A binder for this site must cope with mixed chemistry. The target, a Mu-like prophage FluMu N-terminal domain-containing protein from Stappiaceae, presents charged side chains, histidines and prolines across strands, loops and a helical stretch. Covering a nonpolar patch can pay, but burying a polar group without a partner has a cost.

Target sequence: MTTASKTKATATKSAPAQSEADQPKMALRITAKPSGGFRRCGVHHPAEQVDHPEGRFSAAQIRTLKSEANLVVHEL

The starting binder is a nanobody (VHH): DVQLQESGGGLVQAGGSLRLSCAASGSVNDLQQIGWWRQAPGKEREFVARIYFIIHTALADSVKGRFTISIDSAENTLALQMNRLKPEDTAVYYCFAKYLREYWGQGTQVTVSS

Predicted structure:
Amino acid sequence: MTTASKTKATATKSAPAQSEADQPKMALRITAKPSGGFRRCGVHHPAEQVDHPEGRFSAAQIRTLKSEANLVVHEL
Amino acid sequence: DVQLQESGGGLVQAGGSLRLSCAASGSVNDLQQIGWWRQAPGKEREFVARIYFIIHTALADSVKGRFTISIDSAENTLALQMNRLKPEDTAVYYCFAKYLREYWGQGTQVTVSS
Repeated sequence: MTTASKTKATATKSAPAQSEADQPKMALRITAKPSGGFRRCGVHHPAEQVDHPEGRFSAAQIRTLKSEANLVVHEL
Repeated sequence: DVQLQESGGGLVQAGGSLRLSCAASGSVNDLQQIGWWRQAPGKEREFVARIYFIIHTALADSVKGRFTISIDSAENTLALQMNRLKPEDTAVYYCFAKYLREYWGQGTQVTVSS
């Protein structure tokens, strides 16, 4: 279980967020190239790697994201 | 940084209902997760409900069938509808969001009397 001290929570057993079985299946990995991030398909994408679940983006949106020069996009 | 502000807490009789709201300062569409945790006196904070990337909902087993989590994108708010409340649901309820980092609201007290 996650403790009240998320800012103090380095101990996973006493304060886990959720088991891995509760996580949605991830489908798309996006990182923005600009250090301030980049907005595309209705979402501001940070310059850090973020995994997005299945169904988050339509097929057309995925094609758009993959063609965007300011994003690094990998299907998972 | 994401700012979160809870509202809707209060005192309610067992069997009653409450609706909690959480206003977020940034677009909820940008968040990786948004949800609710609760903490009763003398207990650890526990998961209640969350939404991953506005489309994937998870609820704790103890609240399934009684609580519903939803996002109002137009109002940019998260809601928790709590039905058939029990004294065991008495706790401070915290809005939670993740956008690279984790952010917490100040909490709202829910008290369920028998």

Residues are numbered sequentially along each chain, without an antibody numbering scheme. All structures and effects described here come from computer prediction, and none is measured. Each mutant is made from the best design so far, called the working design, and compared with it.

## Mutant 1: I54M+A58T+F96S

In the binder's CDR2, Ile54 rests against target Arg56, while Ala58 has no lasting target contact. Neither has Phe96 in CDR3. You need a binder at least as good as the starting design. Does I54M+A58T+F96S clear that bar?

Result: Yes, it is predicted to surpass it, and it becomes the working design. The binder shifts on the target. Met54 and Ser96 hold no steady contact, and Thr58 just grazes target Asp22. In this pose, binder Asp30 gains a salt bridge to target Arg39. The benefit may come from the repositioning, but no single mutation can take the credit.

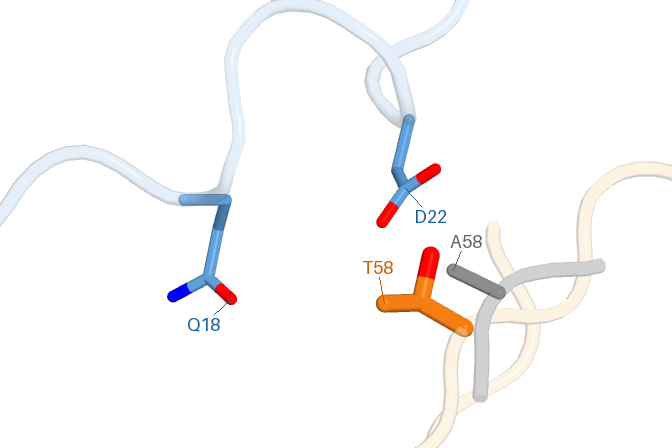
A58T near target Gln18 and Asp22, with the old side chain in gray, the new one in orange and target residues in blue. Dashes in these pictures mark polar contacts in a single prediction; a bond that most other predictions lack is treated as absent in the text.

## Mutant 2: K98R

Lys98, in the binder's CDR3, makes no regular contact with the target. True or false: K98R would favor binding.

Result: False; predicted binding is about the same, so the working design keeps Lys98. The pose moves, but Arg98 finds no partner either. Both side chains are long and positive, which probably makes them interchangeable here.

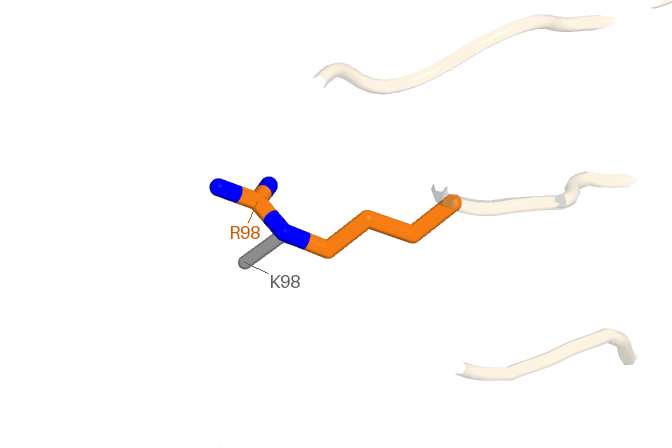
K98R, with no target residue near enough to draw.

## Mutant 3: K98N

The same unpartnered binder lysine now becomes a shorter, neutral asparagine. Does binding survive K98N intact?

Result: No, it weakens in the prediction, and Lys98 stays. The mutant has no reliable pose, and lost contacts cannot explain why. Since arginine is tolerated, length or positive charge may matter indirectly, perhaps for the shape of CDR3.

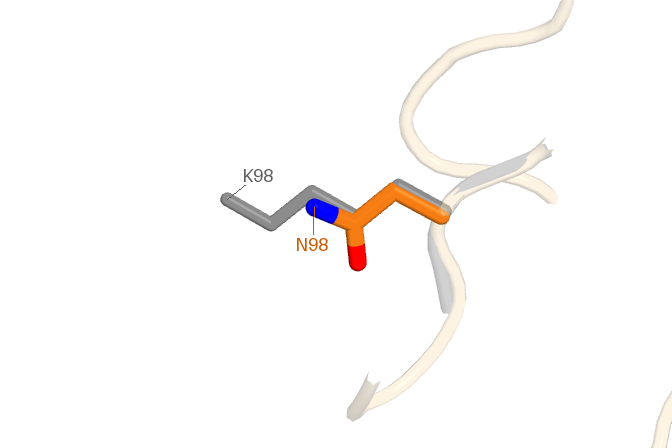
K98N, with no target residue within drawing range.

## Mutant 4: N29Q+Q32Y+K98R

In the binder's CDR1, Asn29 makes a backbone hydrogen bond with target Arg56, and Gln32 lies against target Val50. Lys98 has no steady partner. What would you anticipate from N29Q+Q32Y+K98R?

Result: A large decline in predicted binding, and the mutant is set aside. It cannot be placed on the target with confidence. K98R alone changes little, so suspicion falls on the CDR1 mutations. Either enlarged side chain might crowd the interface.

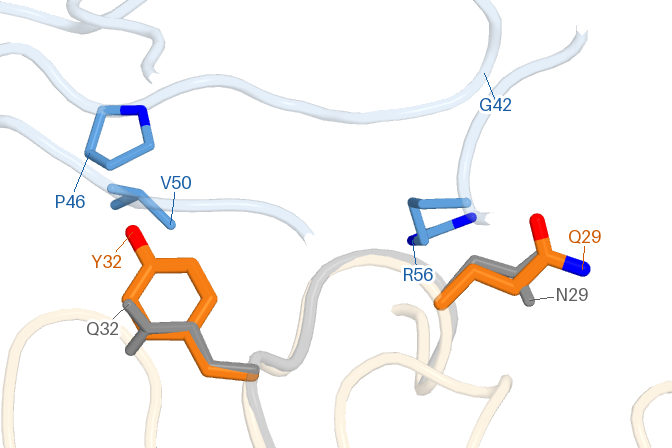
N29Q+Q32Y with target Gly42, Pro46, Val50 and Arg56.

## Mutant 5: D30L

Binder Asp30, in CDR1, forms the salt bridge with target Arg39. It also packs against target His44 and hydrogen-bonds to its backbone. Is the binder worse after D30L?

Result: Yes, it is predicted to bind far worse, with no dependable pose, and Asp30 stays. Leucine branches much as aspartate does, but its side chain has no charge and cannot accept a hydrogen bond. This strand region of the target probably needs a polar partner.

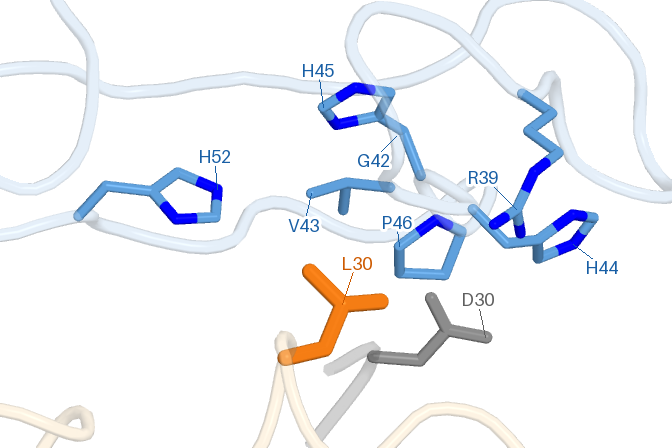
D30L among target residues including Arg39, Val43 and His44.

## Mutant 6: D30G+Y52W+F53K

Binder Asp30 engages target Arg39 and His44. In CDR2, Tyr52 touches target Pro24, while Phe53 covers target Val50, His52 and Pro53 and makes a backbone hydrogen bond with Arg56. True or false: D30G+Y52W+F53K strengthens binding.

Result: False; modelled binding gets much weaker, and none of the mutations is kept. No trustworthy pose emerges. Glycine removes the acidic group, lysine puts a charge on a largely nonpolar patch, and tryptophan adds bulk. Any of these could contribute.

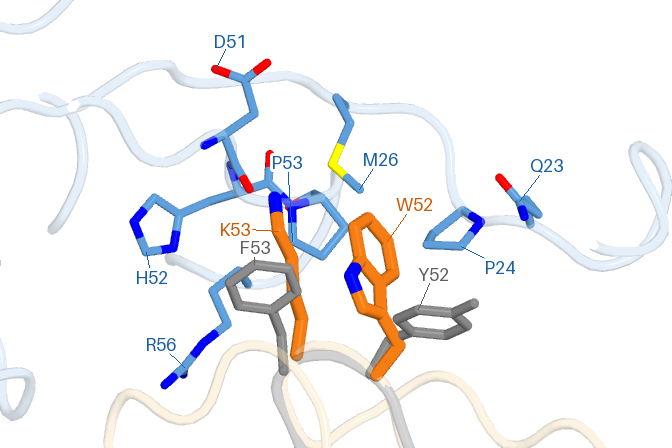
Y52W+F53K near target Pro24, His52, Pro53 and Arg56.

## Mutant 7: Y52N

Binder Tyr52 lies against target Pro24, and asparagine is a much smaller, polar replacement. Does Y52N at least match the working design?

Result: Yes, it is expected to bind better, and Asn52 joins the working design. The pose shifts, and Asn52 has no persistent target contact. The contacts do not explain the gain directly, though removing the ring may let neighboring residues settle more comfortably.

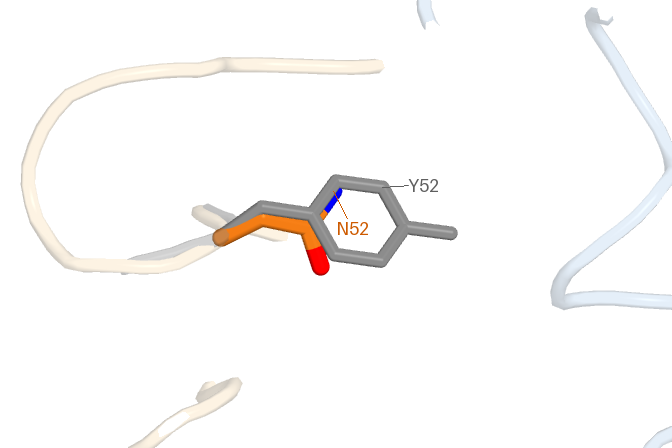
Y52N, with no target residue close enough to show.

## Mutant 8: Q32F+M54Y

Binder Gln32 sits against target Val50, and in the current pose binder Met54 leans on target Arg56. True or false: Q32F+M54Y would favor binding.

Result: False; it is predicted to disfavor binding strongly, so both mutations are dropped. The mutant's placement is uncertain. Rigid rings may not fit where flexible side chains do. This echoes the mutant containing Q32Y, although position 32 changes alone in neither.

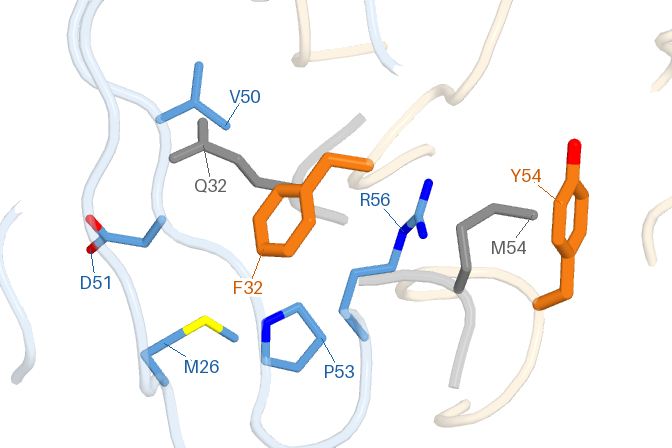
Q32F+M54Y with target Met26, Val50, Pro53 and Arg56.

## Mutant 9: Q33E+H56L

Gln33, in the binder's CDR1, has no steady target contact. His56, in its CDR2, packs against target Pro24 and Pro53. Does binding survive Q33E+H56L intact?

Result: Yes, and the prediction improves, so both mutations enter the working design. Glu33 forms a salt bridge with Lys13 on the target's helix, and Leu56 keeps both proline contacts. As the pose shifts, binder Phe53 loses a contact with target Asp51. An acid suits lysine and leucine suits nonpolar proline rings, so either mutation could be helping.

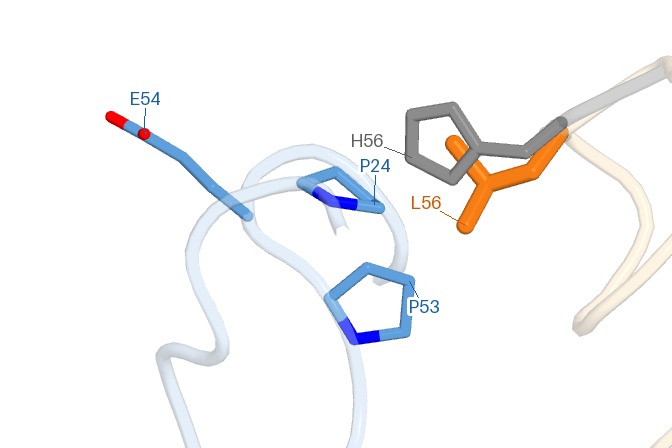
H56L beside target Pro24, Pro53 and Glu54.

## Mutant 10: K98R in a new setting

Binder Lys98 still has no regular contact, although the pose has moved since arginine was last tried. What would you anticipate from K98R now?

Result: Essentially no change in predicted binding, and Lys98 remains. Arg98 again finds no steady partner, supporting the idea that either long, positive side chain serves here.

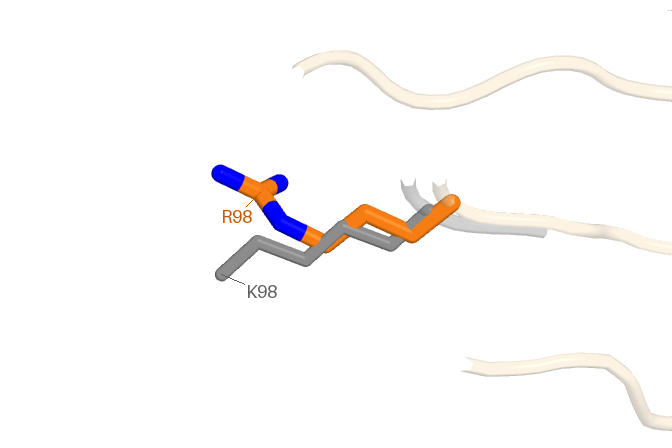
K98R, again without any target residue near enough to draw.

## Mutant 11: F53Y

Binder Phe53 covers target Val50, His52 and Pro53, with a backbone hydrogen bond to Arg56. Tyrosine adds a hydroxyl to the ring. Is the binder worse after F53Y?

Result: Yes, computed binding is far worse, and Phe53 stays. Tyr53 keeps Pro53 and the hydrogen bond, but trades Val50 and His52 for target Met26. The pose shifts, and framework Phe47 of the binder loses its packing on target Pro16. The likely reason is that the original site lacks room or a partner for the hydroxyl, displacing the ring.

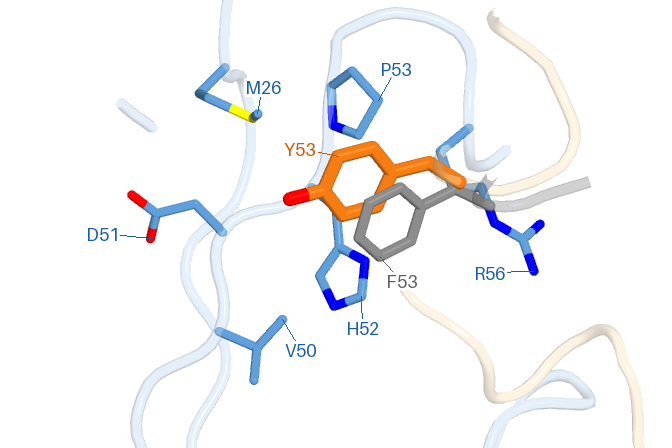
F53Y among target Met26, Val50, His52, Pro53 and Arg56.

## Mutant 12: N29V+R50F+M54Q

Binder Asn29 and Met54 both meet target Arg56, through a backbone hydrogen bond and packing respectively. Arg50, in the binder's CDR2, only brushes target Pro16. True or false: N29V+R50F+M54Q strengthens binding.

Result: False; predicted binding gets much weaker, and the working design is unchanged. No convincing pose is found. Valine's branching might distort CDR1, phenylalanine removes a charge, and glutamine makes a packing residue more polar. Their effects cannot be separated.

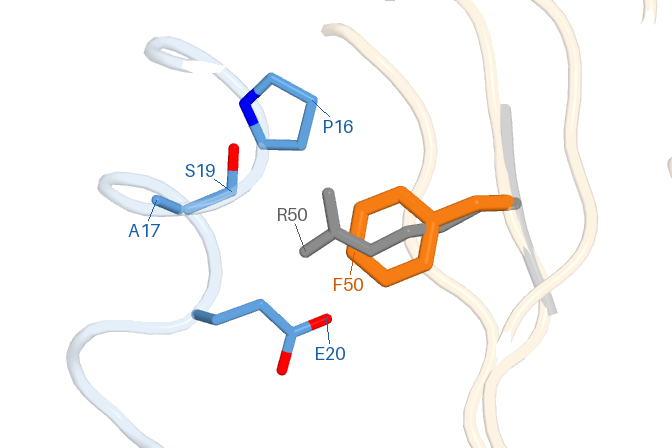
R50F near target Pro16, Ala17, Ser19 and Glu20.

## Mutant 13: M54I+T58A+S96F

These mutations restore three starting residues. Binder Met54 packs against target Arg56, Thr58 has no lasting contact, and Ser96 lightly touches target Lys13. Is M54I+T58A+S96F at least as good as the working design?

Result: No, it falls far short in the prediction and is discarded. The pose shifts, with Ile54 still on Arg56, Ala58 grazing target Gln18, and Phe96 lacking a steady partner. These small contact changes do not explain the loss. A bulky ring at 96 might hinder the approach of Lys13, but only the trio as a whole is tested.

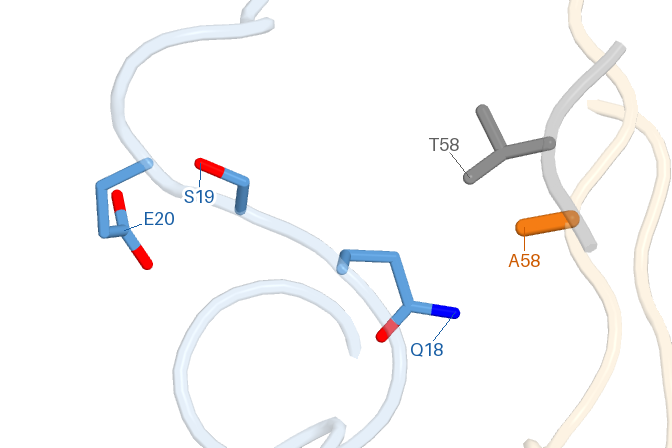
T58A near target Gln18, Ser19 and Glu20.

## Mutant 14: D30S+L100Y

Binder Asp30 pairs with target Arg39 and contacts His44. Leu100, in CDR3, lies against target Pro46 and Glu48. True or false: D30S+L100Y would favor binding.

Result: False; it is expected to disfavor binding greatly, and neither mutation is kept. In a shifted pose, Ser30 retains the packing and hydrogen bond at His44, and Tyr100 retains both of leucine's partners. The missing salt bridge is the likeliest cause, consistent with D30L, though tyrosine's bulk may contribute.

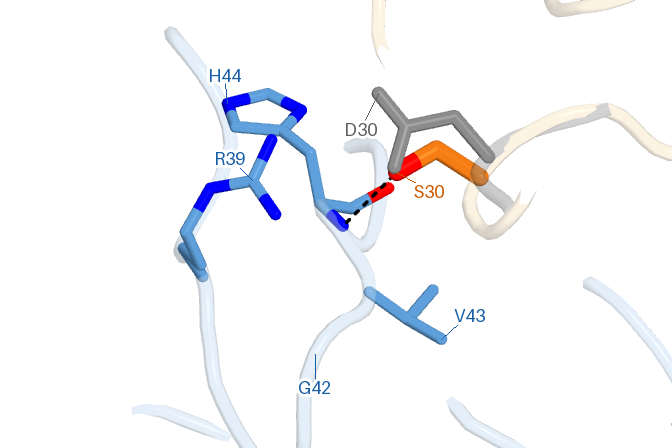
D30S with target Arg39, Gly42, Val43 and His44.

## Mutant 15: E33V+F53Y

Binder Glu33 pairs with target Lys13. Binder Phe53 covers target Val50, His52 and Pro53 and makes its backbone hydrogen bond with Arg56. Does binding survive E33V+F53Y intact?

Result: No, modelled binding weakens sharply, so Glu33 and Phe53 stay. Val33 has no steady contact. Tyr53 again leaves Val50 and His52, now touching target Pro24, Met26 and Pro53 while keeping the hydrogen bond. The pose shifts, and binder Leu56 loses Pro53. Since F53Y alone causes a large predicted loss, the cost of removing this salt bridge remains unknown.

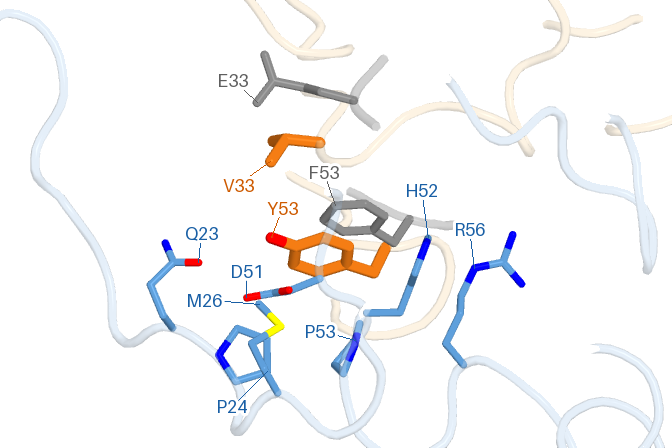
E33V+F53Y with target residues including Pro24, Met26, His52 and Pro53.

## Mutant 16: D30E+Y99K

Binder Asp30 engages target Arg39 and His44. Tyr99, in CDR3, hydrogen-bonds to both the side chain and backbone of His44 and packs against target Pro46. What would you anticipate from D30E+Y99K?

Result: A large predicted decline, and the mutant is not carried forward. Its pose is unreliable. Glutamate keeps the charge but may reach too far, while lysine gives up the aromatic ring and its hydroxyl. Either could disrupt the arrangement around His44.

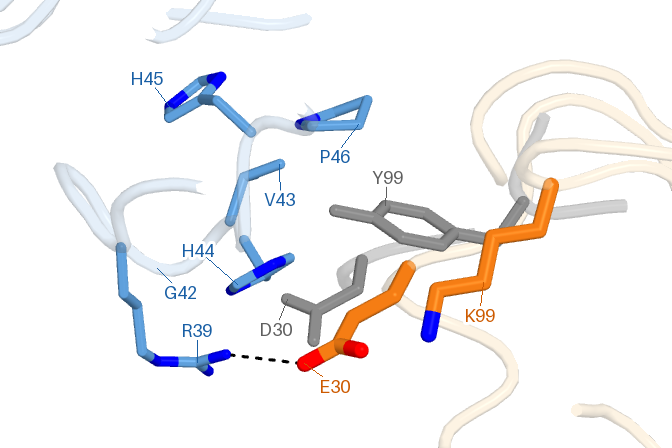
D30E+Y99K around target Arg39, His44, His45 and Pro46.

## What this target wants

The best design overall is mutant 9, carrying Q33E+Y52N+I54M+H56L+A58T+F96S. It is predicted to bind far better than the starting nanobody, with a confidently modelled interface.

Its sequence is: DVQLQESGGGLVQAGGSLRLSCAASGSVNDLQEIGWWRQAPGKEREFVARINFMILTTLADSVKGRFTISIDSAENTLALQMNRLKPEDTAVYYCSAKYLREYWGQGTQVTVSS

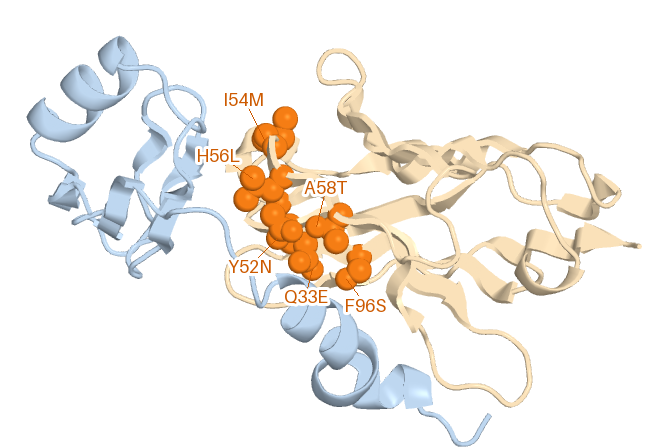
The whole final complex, with the target in pale blue, the binder in pale orange and side chains that differ from the start as orange spheres.

The predictions favor aspartate at binder position 30, facing target Arg39 and His44, and phenylalanine at 53, covering target Val50, His52 and Pro53. These have the clearest support from single mutations.

Other preferences rest on contacts and combined mutations. Binder Tyr99 offers hydrogen bonds to target His44, and Leu100 covers target Pro46 and Glu48. Nonpolar Met54, Ile55 and Leu56 in CDR2 suit the target's Pro24 and its Pro53 to Arg56 stretch. Binder Asn29 meets target Arg56, and Gln32 meets Val50. On the target's helix, Lys13 pairs with binder Glu33 and is packed by Trp37, Glu102 and Trp104, while binder Arg45 and Phe47 reach Thr12 and Pro16.

Binder positions with little direct contact also count. The predictions favor asparagine over tyrosine at 52, lysine or arginine over asparagine at 98, and keeping Met54, Thr58 and Ser96 together. They argue against removing the charge at 30 or adding a hydroxyl to the ring at 53 and, less certainly, against aromatic bulk at 32.